Client: I want to learn what makes a small binder better against a jacalin-type lectin domain-containing protein from Musaceae, the banana family. The sequence may be one domain of it.
Target: MVWKNESQTGEVFIKIGPHGTTNGDEWDDGCLDGVREIFIWHNSTVCSLQFVYDSAGQPVLSDRHGAEDGVNFDTIELEYPSEYLTGLRGQTRRFHGFLTSLMFFSNKRSFGPFGYWEDDREADFQWKVMGDKICGFFGRAQPSYLTAVGIHLRALPKTS
Starting binder, a minibinder of 86 residues: MARSRPGIRFTRRAERELERLPPDLQELVLDAIEEARRRTGRDDDLVEIVIYANRPDRSPLAIRVRLRNGRPGPATVYEIDPLELR

Predicted structure:
Amino acid sequence: MVWKNESQTGEVFIKIGPHGTTNGDEWDDGCLDGVREIFIWHNSTVCSLQFVYDSAGQPVLSDRHGAEDGVNFDTIELEYPSEYLTGLRGQTRRFHGFLTSLMFFSNKRSFGPFGYWEDDREADFQWKVMGDKICGFFGRAQPSYLTAVGIHLRALPKTS
Amino acid sequence: MARSRPGIRFTRRAERELERLPPDLQELVLDAIEEARRRTGRDDDLVEIVIYANRPDRSPLAIRVRLRNGRPGPATVYEIDPLELR
């Protein structure tokens, strides 16, 4: 968890997840001002993710998490700052639990699925953010693939 | 204000940790837990919350709360760990 030194009383930082397996090493991009772009490498699973965040108006490129040269490469370019991430859905492989597919959601549209999504099955996890945005990601990865994903949120309890 | 909040349980350890906080900080923690629960749409999510509190005449405080969110069941808070900053 990354804590800011100039936080206001009552400012809340929330981490949700990660969802996936316990294999691999933890990674945590922290909570920044928002998400501008997502790079996704995938085939029958989600192989790796890399993000472009916003920090005080400047783009910040994350490490690439999961580092496999996947067959398919997709990008999400949000119309930042009026468009922002609001949710994430995913599926995992039965019995083993590793991450097979993701869908991302903004306040305007949906993206994906990426990886292999089984249409006859519900999401194994789903997160949606009410009245705020996803400000960062964390998870677990092995050198060749992504093993778990989680999200950072920030809230100011202005209306208590 | 009432300590009991619908849908929130505490382990014995977390309950003692909450009770050590001043009443205004207890309310802040309970409000933050309710806010975190409103932002998830799935049972069994692990949730970690950090709440900042400025205190007059004292170092600022960061309160870390760990819980397992349950829907339809209750959330279970298992850790409340205040840390003085600076």
Where does the binder sit?

Consultant: On the target's strand from E11 to I16, and on the neighboring surface formed by Q126 to M130, K133, L153 and A155. The binder's second strand lies along the first of these, pairing backbone to backbone: L46 with the target's G17, E48 with K15, V50 with F13, and Y52 with G10 and E11. Its second helix covers the same strand, with A32 against V12 and A36 against I14. Every structure and every verdict on binding I give here is a computer prediction; none of it has been measured in a laboratory.

Client: Start with R42->M. R42 is in the loop after the helix, and only grazes the target's Q126. If R42->M were made, would binding to the target suffer?

Consultant: No, it is predicted to hold steady, so the baseline stays as it is. M42 reaches the target's I16, a natural partner for a nonpolar side chain. Elsewhere the binder's V50 loses W3, Y52 loses S7, and the side chain of N54 loses its hydrogen bond to T9. Those losses may offset the gain.

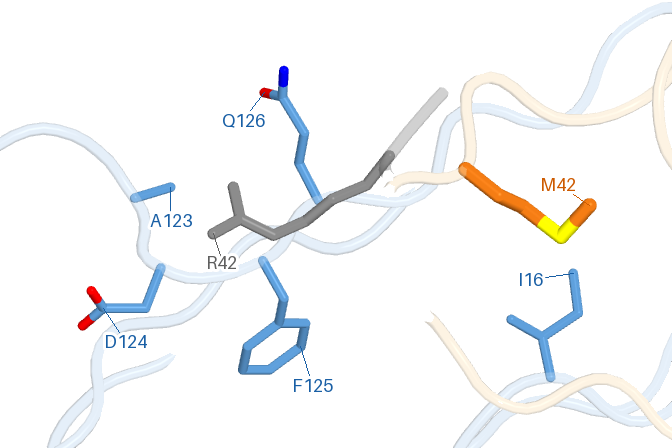
R42->M in close-up, with the old side chain in gray, the new one in orange and the target's I16, A123, D124, F125 and Q126 in blue. Only one of the repeated predictions is pictured each time, with dashes for its possible hydrogen bonds; the description keeps to bonds found in a majority of the models.

Client: Next, a double variant, R39->K with N54->L. On the helix, R39 hydrogen-bonds to the backbone of the target's M130, forms a salt bridge with D132 and rests on A155. N54, in a loop, holds T9 through both backbone and side chain. I would like to ask, if you don't mind, whether this pair is bad news for the binding of the binder.

Consultant: Neither good nor bad, by the prediction, and the baseline is unchanged. K39 keeps company with D132 and adds L153, while L54 has no lasting contact with the target. Lysine keeps the positive charge near D132, which may help explain the even result, but the two mutations can't be judged separately.

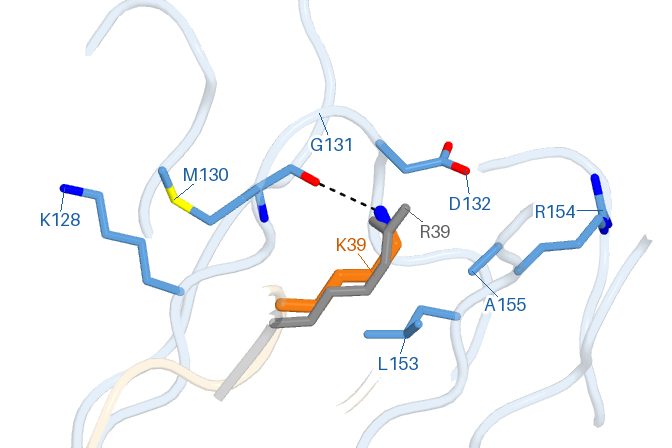
R39->K in close-up, with the target's K128, M130, G131, D132, L153, R154 and A155.

Client: Now I49->F, on the pairing strand. I49 has only light contact with the target's V12 and F13. Could you possibly give me your verdict on I49->F: a help, a hindrance, or neither for binding the target?

Consultant: A hindrance, and a large one, as modelled. The baseline keeps I49. The variant has no reliably predicted placement on the target, so there are no new contacts to describe. Phenylalanine's extra bulk may be hard to fit here, though that is only an inference.

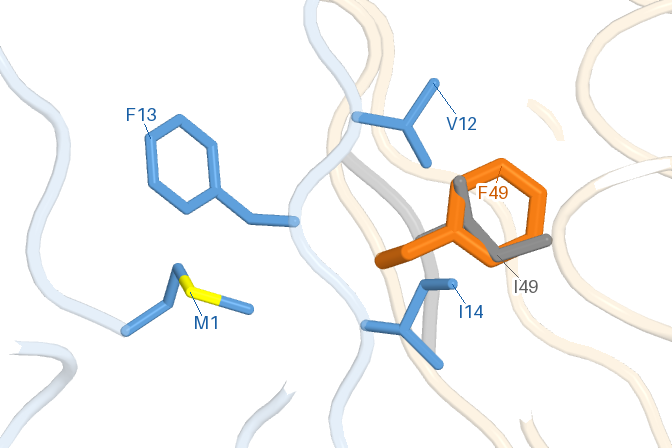
I49->F, with the variant laid onto the earlier design's pose, near the target's M1, V12, F13 and I14.

Client: Another pair: R39->L with Y52->R. R39 still has its polar contacts with M130 and D132. Y52 lies against the target's W3, S7 and F13, hydrogen-bonds to the backbone of K4, and pairs its own backbone with G10 and E11. If both were made, would binding suffer?

Consultant: No, binding is predicted to improve, and this variant becomes the baseline. L39 now rests on the target's V129, K133 and L153. R52 keeps the backbone pairing with E11 and the contact with F13, but gives up the rest. The whole pose shifts, bringing the binder's I49 onto I14, I51 onto V12, and E35 into a salt bridge with K133. A nonpolar side chain at 39 plausibly suits V129 and L153, but the pair shares the credit.

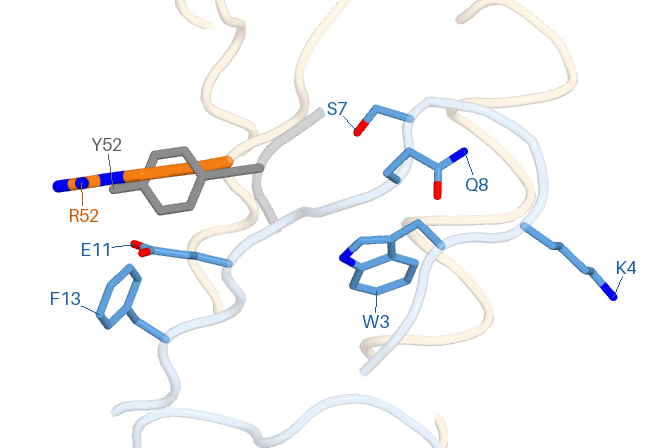
Y52->R in close-up, with the target's W3, K4, S7, Q8, E11 and F13.

Client: From that baseline, take L28->I, on the helix. L28 sits against the target's W3. Is this mutation bad news for binding?

Consultant: Neither good nor bad, according to the model, and L28 stays in the baseline. I28 rests on W3 just as L28 does. The two side chains are alike in size and polarity, which probably explains the tie.

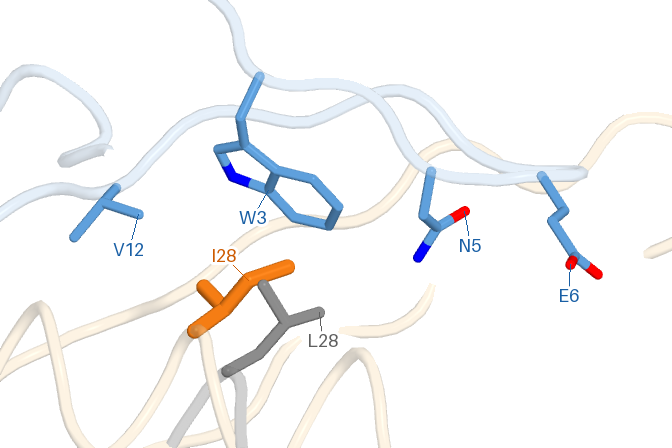
L28->I in close-up, with the target's W3, N5, E6 and V12.

Client: D24->A is on the same helix. D24 comes near the target's N5 without much contact. Your verdict: a help, a hindrance, or neither?

Consultant: Neither, really, in the prediction, so the baseline keeps D24. A24 does settle against the target's W3 and E6. An alanine offers little surface, so the added contact may be too small to matter.

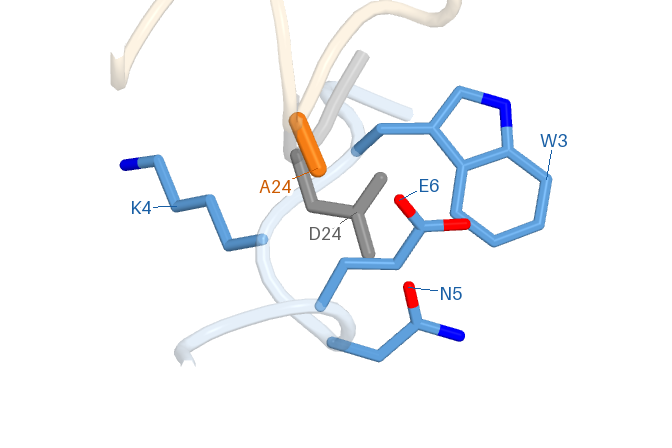
D24->A in close-up, with the target's W3, K4, N5 and E6.

Client: What about I51->Y, on the pairing strand? I51 rests on the target's V12. Would binding suffer if it were made?

Consultant: No, it is expected to hold steady, and I51 remains in the baseline. The pose shifts. Y51 keeps V12, adds contact with S7 and G10, and hydrogen-bonds to the backbone of both. The binder's P22 and L61 also reach W3. Tyrosine is both aromatic and polar, so these contacts make sense, but they don't show why so many bring no predicted gain.

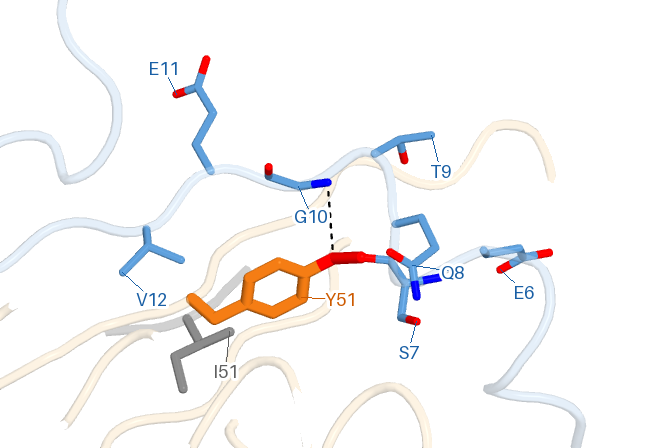
I51->Y in close-up, with the target's E6, S7, Q8, T9, G10, E11 and V12.

Client: Two mutations on that strand: D45->N with E48->F. D45 touches the target's I16 and hydrogen-bonds to W127. E48 pairs its backbone with K15. Is this pair bad news?

Consultant: Yes, very bad news in the prediction, and the baseline is kept. The variant has no dependable modelled placement, so its contacts can't be read. Both mutations remove negative charge, and losing it from 48, close to the target's positive K15, may be part of the trouble. The pair doesn't reveal which mutation does the harm.

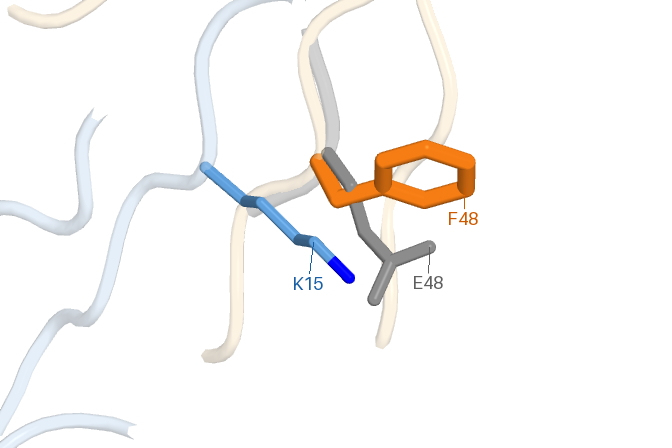
E48->F, with the variant laid onto the earlier design's pose, near the target's K15.

Client: Then E48->K with N54->K. E48 is as before, and N54 now has only passing contact with the target's S7 and T9. A help, a hindrance, or neither?

Consultant: A hindrance, again a large one by prediction, and the baseline holds. Once more the model can't place the variant with any certainty. K48 would bring a positive charge near the target's K15, where the two should repel. That is a likely reason, though N54->K may contribute.

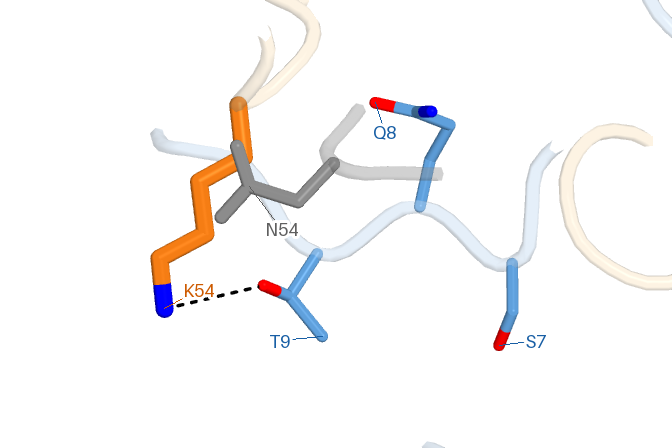
N54->K in close-up, with the target's S7, Q8 and T9.

Client: Now three together: G41->D, R42->A and D45->V. G41 and R42 lie loosely along the target's A123 to Q126 stretch, with G41 near Q126 only. D45 still touches I16 and hydrogen-bonds to W127. Would binding suffer?

Consultant: No, it is predicted to improve, and all three mutations enter the baseline. D41 pairs its backbone with the target's K128, A42 rests on W127, and V45 lies against I16 and W127. The binder's L39 gains backbone pairing with M130 but leaves L153, E35 loses its salt bridge with K133, and I49 leaves I14. Extra nonpolar contact with W127 is one plausible reason, but no single mutation can claim the gain.

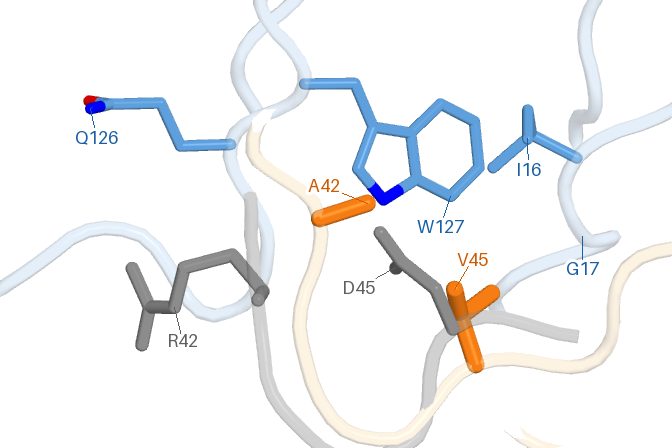
R42->A and D45->V, with the old binder laid onto the new pose, near the target's I16, G17, Q126 and W127.

Client: On that new baseline, V45->S with R55->K. V45 touches the target's I16 and W127, and R55 is loosely near Q8. Is the pair bad news?

Consultant: Neither good nor bad, as computed, and the baseline keeps V45 and R55. S45 exchanges the nonpolar contacts for a hydrogen bond to W127, and K55 has no lasting contact. W127 can meet either kind of side chain, which may be why the pair comes out even.

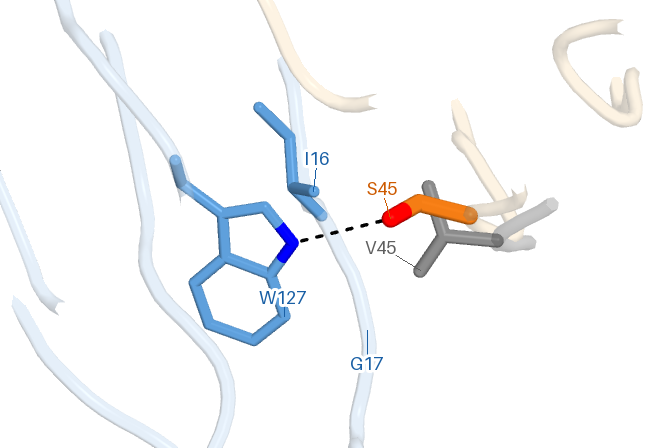
V45->S in close-up, with the target's I16, G17 and W127.

Client: E35->R, on the helix. E35 now does little more than brush the target's M1. Your verdict?

Consultant: A hindrance, and a severe one in the prediction, so E35 stays in the baseline. Yet R35 forms a salt bridge with the target's D132 and rests on I14 and A155. The pose shifts: the binder's L28 leaves W3, and L39 loses its backbone pairing with M130 while touching I16 and L153. T40 trades its contact with I16 for a hydrogen bond to W127. The contacts don't fully explain so large a loss, but a new salt bridge clearly doesn't guarantee a better prediction.

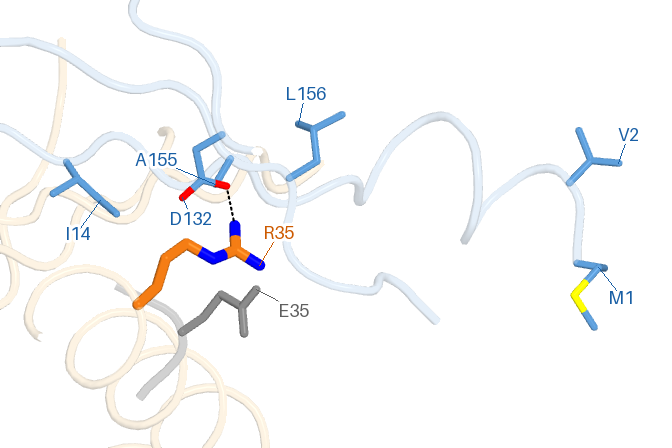
E35->R in close-up, with the target's M1, V2, I14, D132, A155 and L156.

Client: L46->P puts a proline on the pairing strand. L46 pairs its backbone with the target's G17. If it were made, would binding suffer?

Consultant: No, the model expects binding to improve, and P46 joins the baseline. P46 keeps the backbone hydrogen bond to G17 and also rests on that residue. The binder's T40 now hydrogen-bonds to the backbone of K128 and touches L153, while L39 reaches K133. In exchange, V45 leaves I16 and the side chain of E48 leaves K15. With gains and losses mixed, the cause stays open.

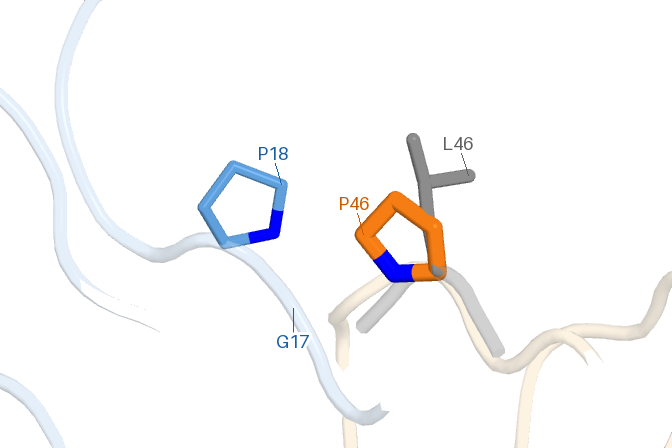
L46->P in close-up, with the target's G17 and P18.

Client: With T40 now bonded to the backbone of the target's K128 and resting on L153, is T40->V bad news?

Consultant: Neither good nor bad, the prediction says, and T40 stays in the baseline. V40 can't make that side-chain hydrogen bond, but it touches the target's I16, V129 and L153. The binder's D41 also loses its side-chain hold on K128. Nonpolar contact gained for polar contact lost is a reasonable account of the tie.

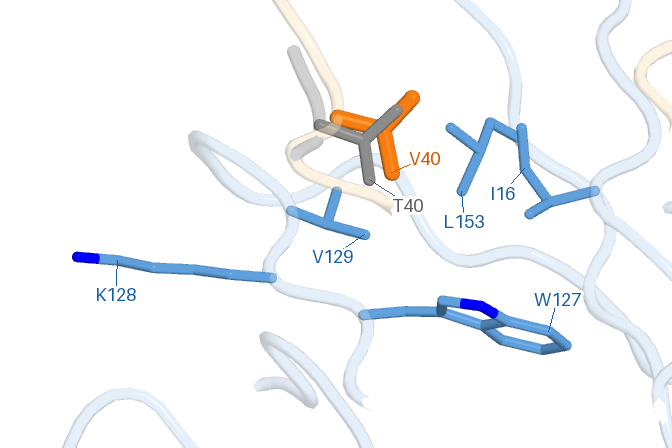
T40->V in close-up, with the target's I16, W127, K128, V129 and L153.

Client: A36->M, on the helix facing the strand. A36 sits against the target's I14. A help, a hindrance, or neither?

Consultant: A help, by the prediction, and M36 enters the baseline. It stays on I14, and the binder's V45 regains I16. Methionine is larger than alanine and still nonpolar, so it probably covers I14 more fully.

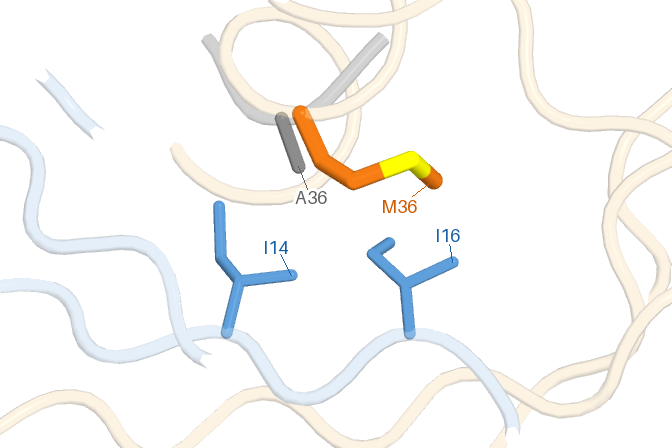
A36->M in close-up, with the target's I14 and I16.

Client: And E35->L? E35 is loosely near the target's A155 and K158. Would binding suffer?

Consultant: No, it is predicted to hold steady, and the baseline keeps E35. L35 rests on the target's V12 and A155, and the binder's T40 touches I16, but V47 leaves I16. The added nonpolar contact may be offset by that loss.

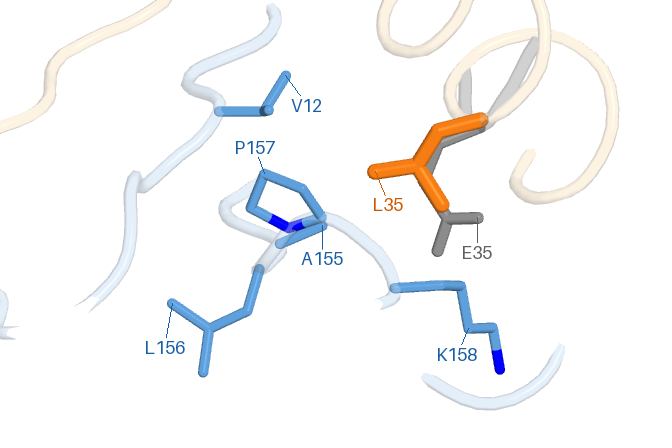
E35->L in close-up, with the target's V12, A155, L156, P157 and K158.

Client: Which design is the best overall?

Consultant: The baseline that took in A36->M. It is predicted to bind far better than the starting binder, and its modelled interface is confident.
Final binder: MARSRPGIRFTRRAERELERLPPDLQELVLDAIEEMRRLTDADDVPVEIVIRANRPDRSPLAIRVRLRNGRPGPATVYEIDPLELR

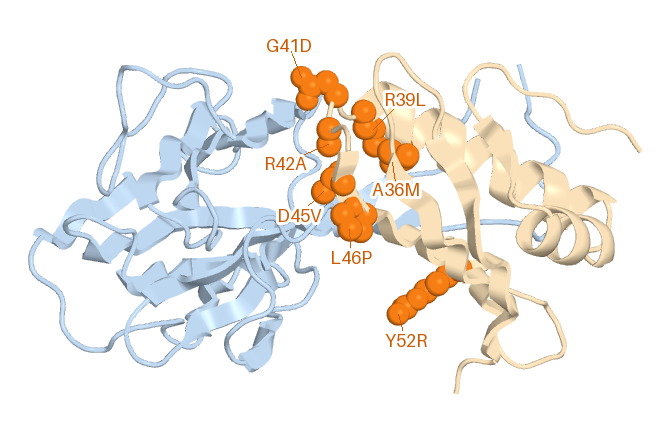
The whole final complex, with the target in pale blue, the binder in pale orange and the side chains that differ from the start as orange spheres.

Client: So what does this target want from a binder?

Consultant: The predictions favor a strand that pairs along the target's E11 to G17, through binder positions 46, 48, 50 and 52. Proline is favored at 46. At 48, keep glutamate near K15: both variants that replaced it fared far worse, though each carried a second mutation. At 49, keep isoleucine and avoid phenylalanine.

On the helix, use nonpolar side chains over the target's V12 and I14: alanine at 32, which was never varied, and methionine at 36. Leucine at 39 came in with a gain, but alongside Y52->R, so its own share is unknown. At 35, glutamate and leucine look equal, while arginine is best avoided despite its salt bridge.

Near W127 and K128, aspartate at 41, alanine at 42 and valine at 45 are favored as a set. Serine at 45 held steady alongside R55->K, and 40 accepts threonine or valine. Position 24 and the swap of leucine for isoleucine at 28 seem to matter little. Above all, judge a mutation by the whole predicted interface, since new contacts alone often brought no gain.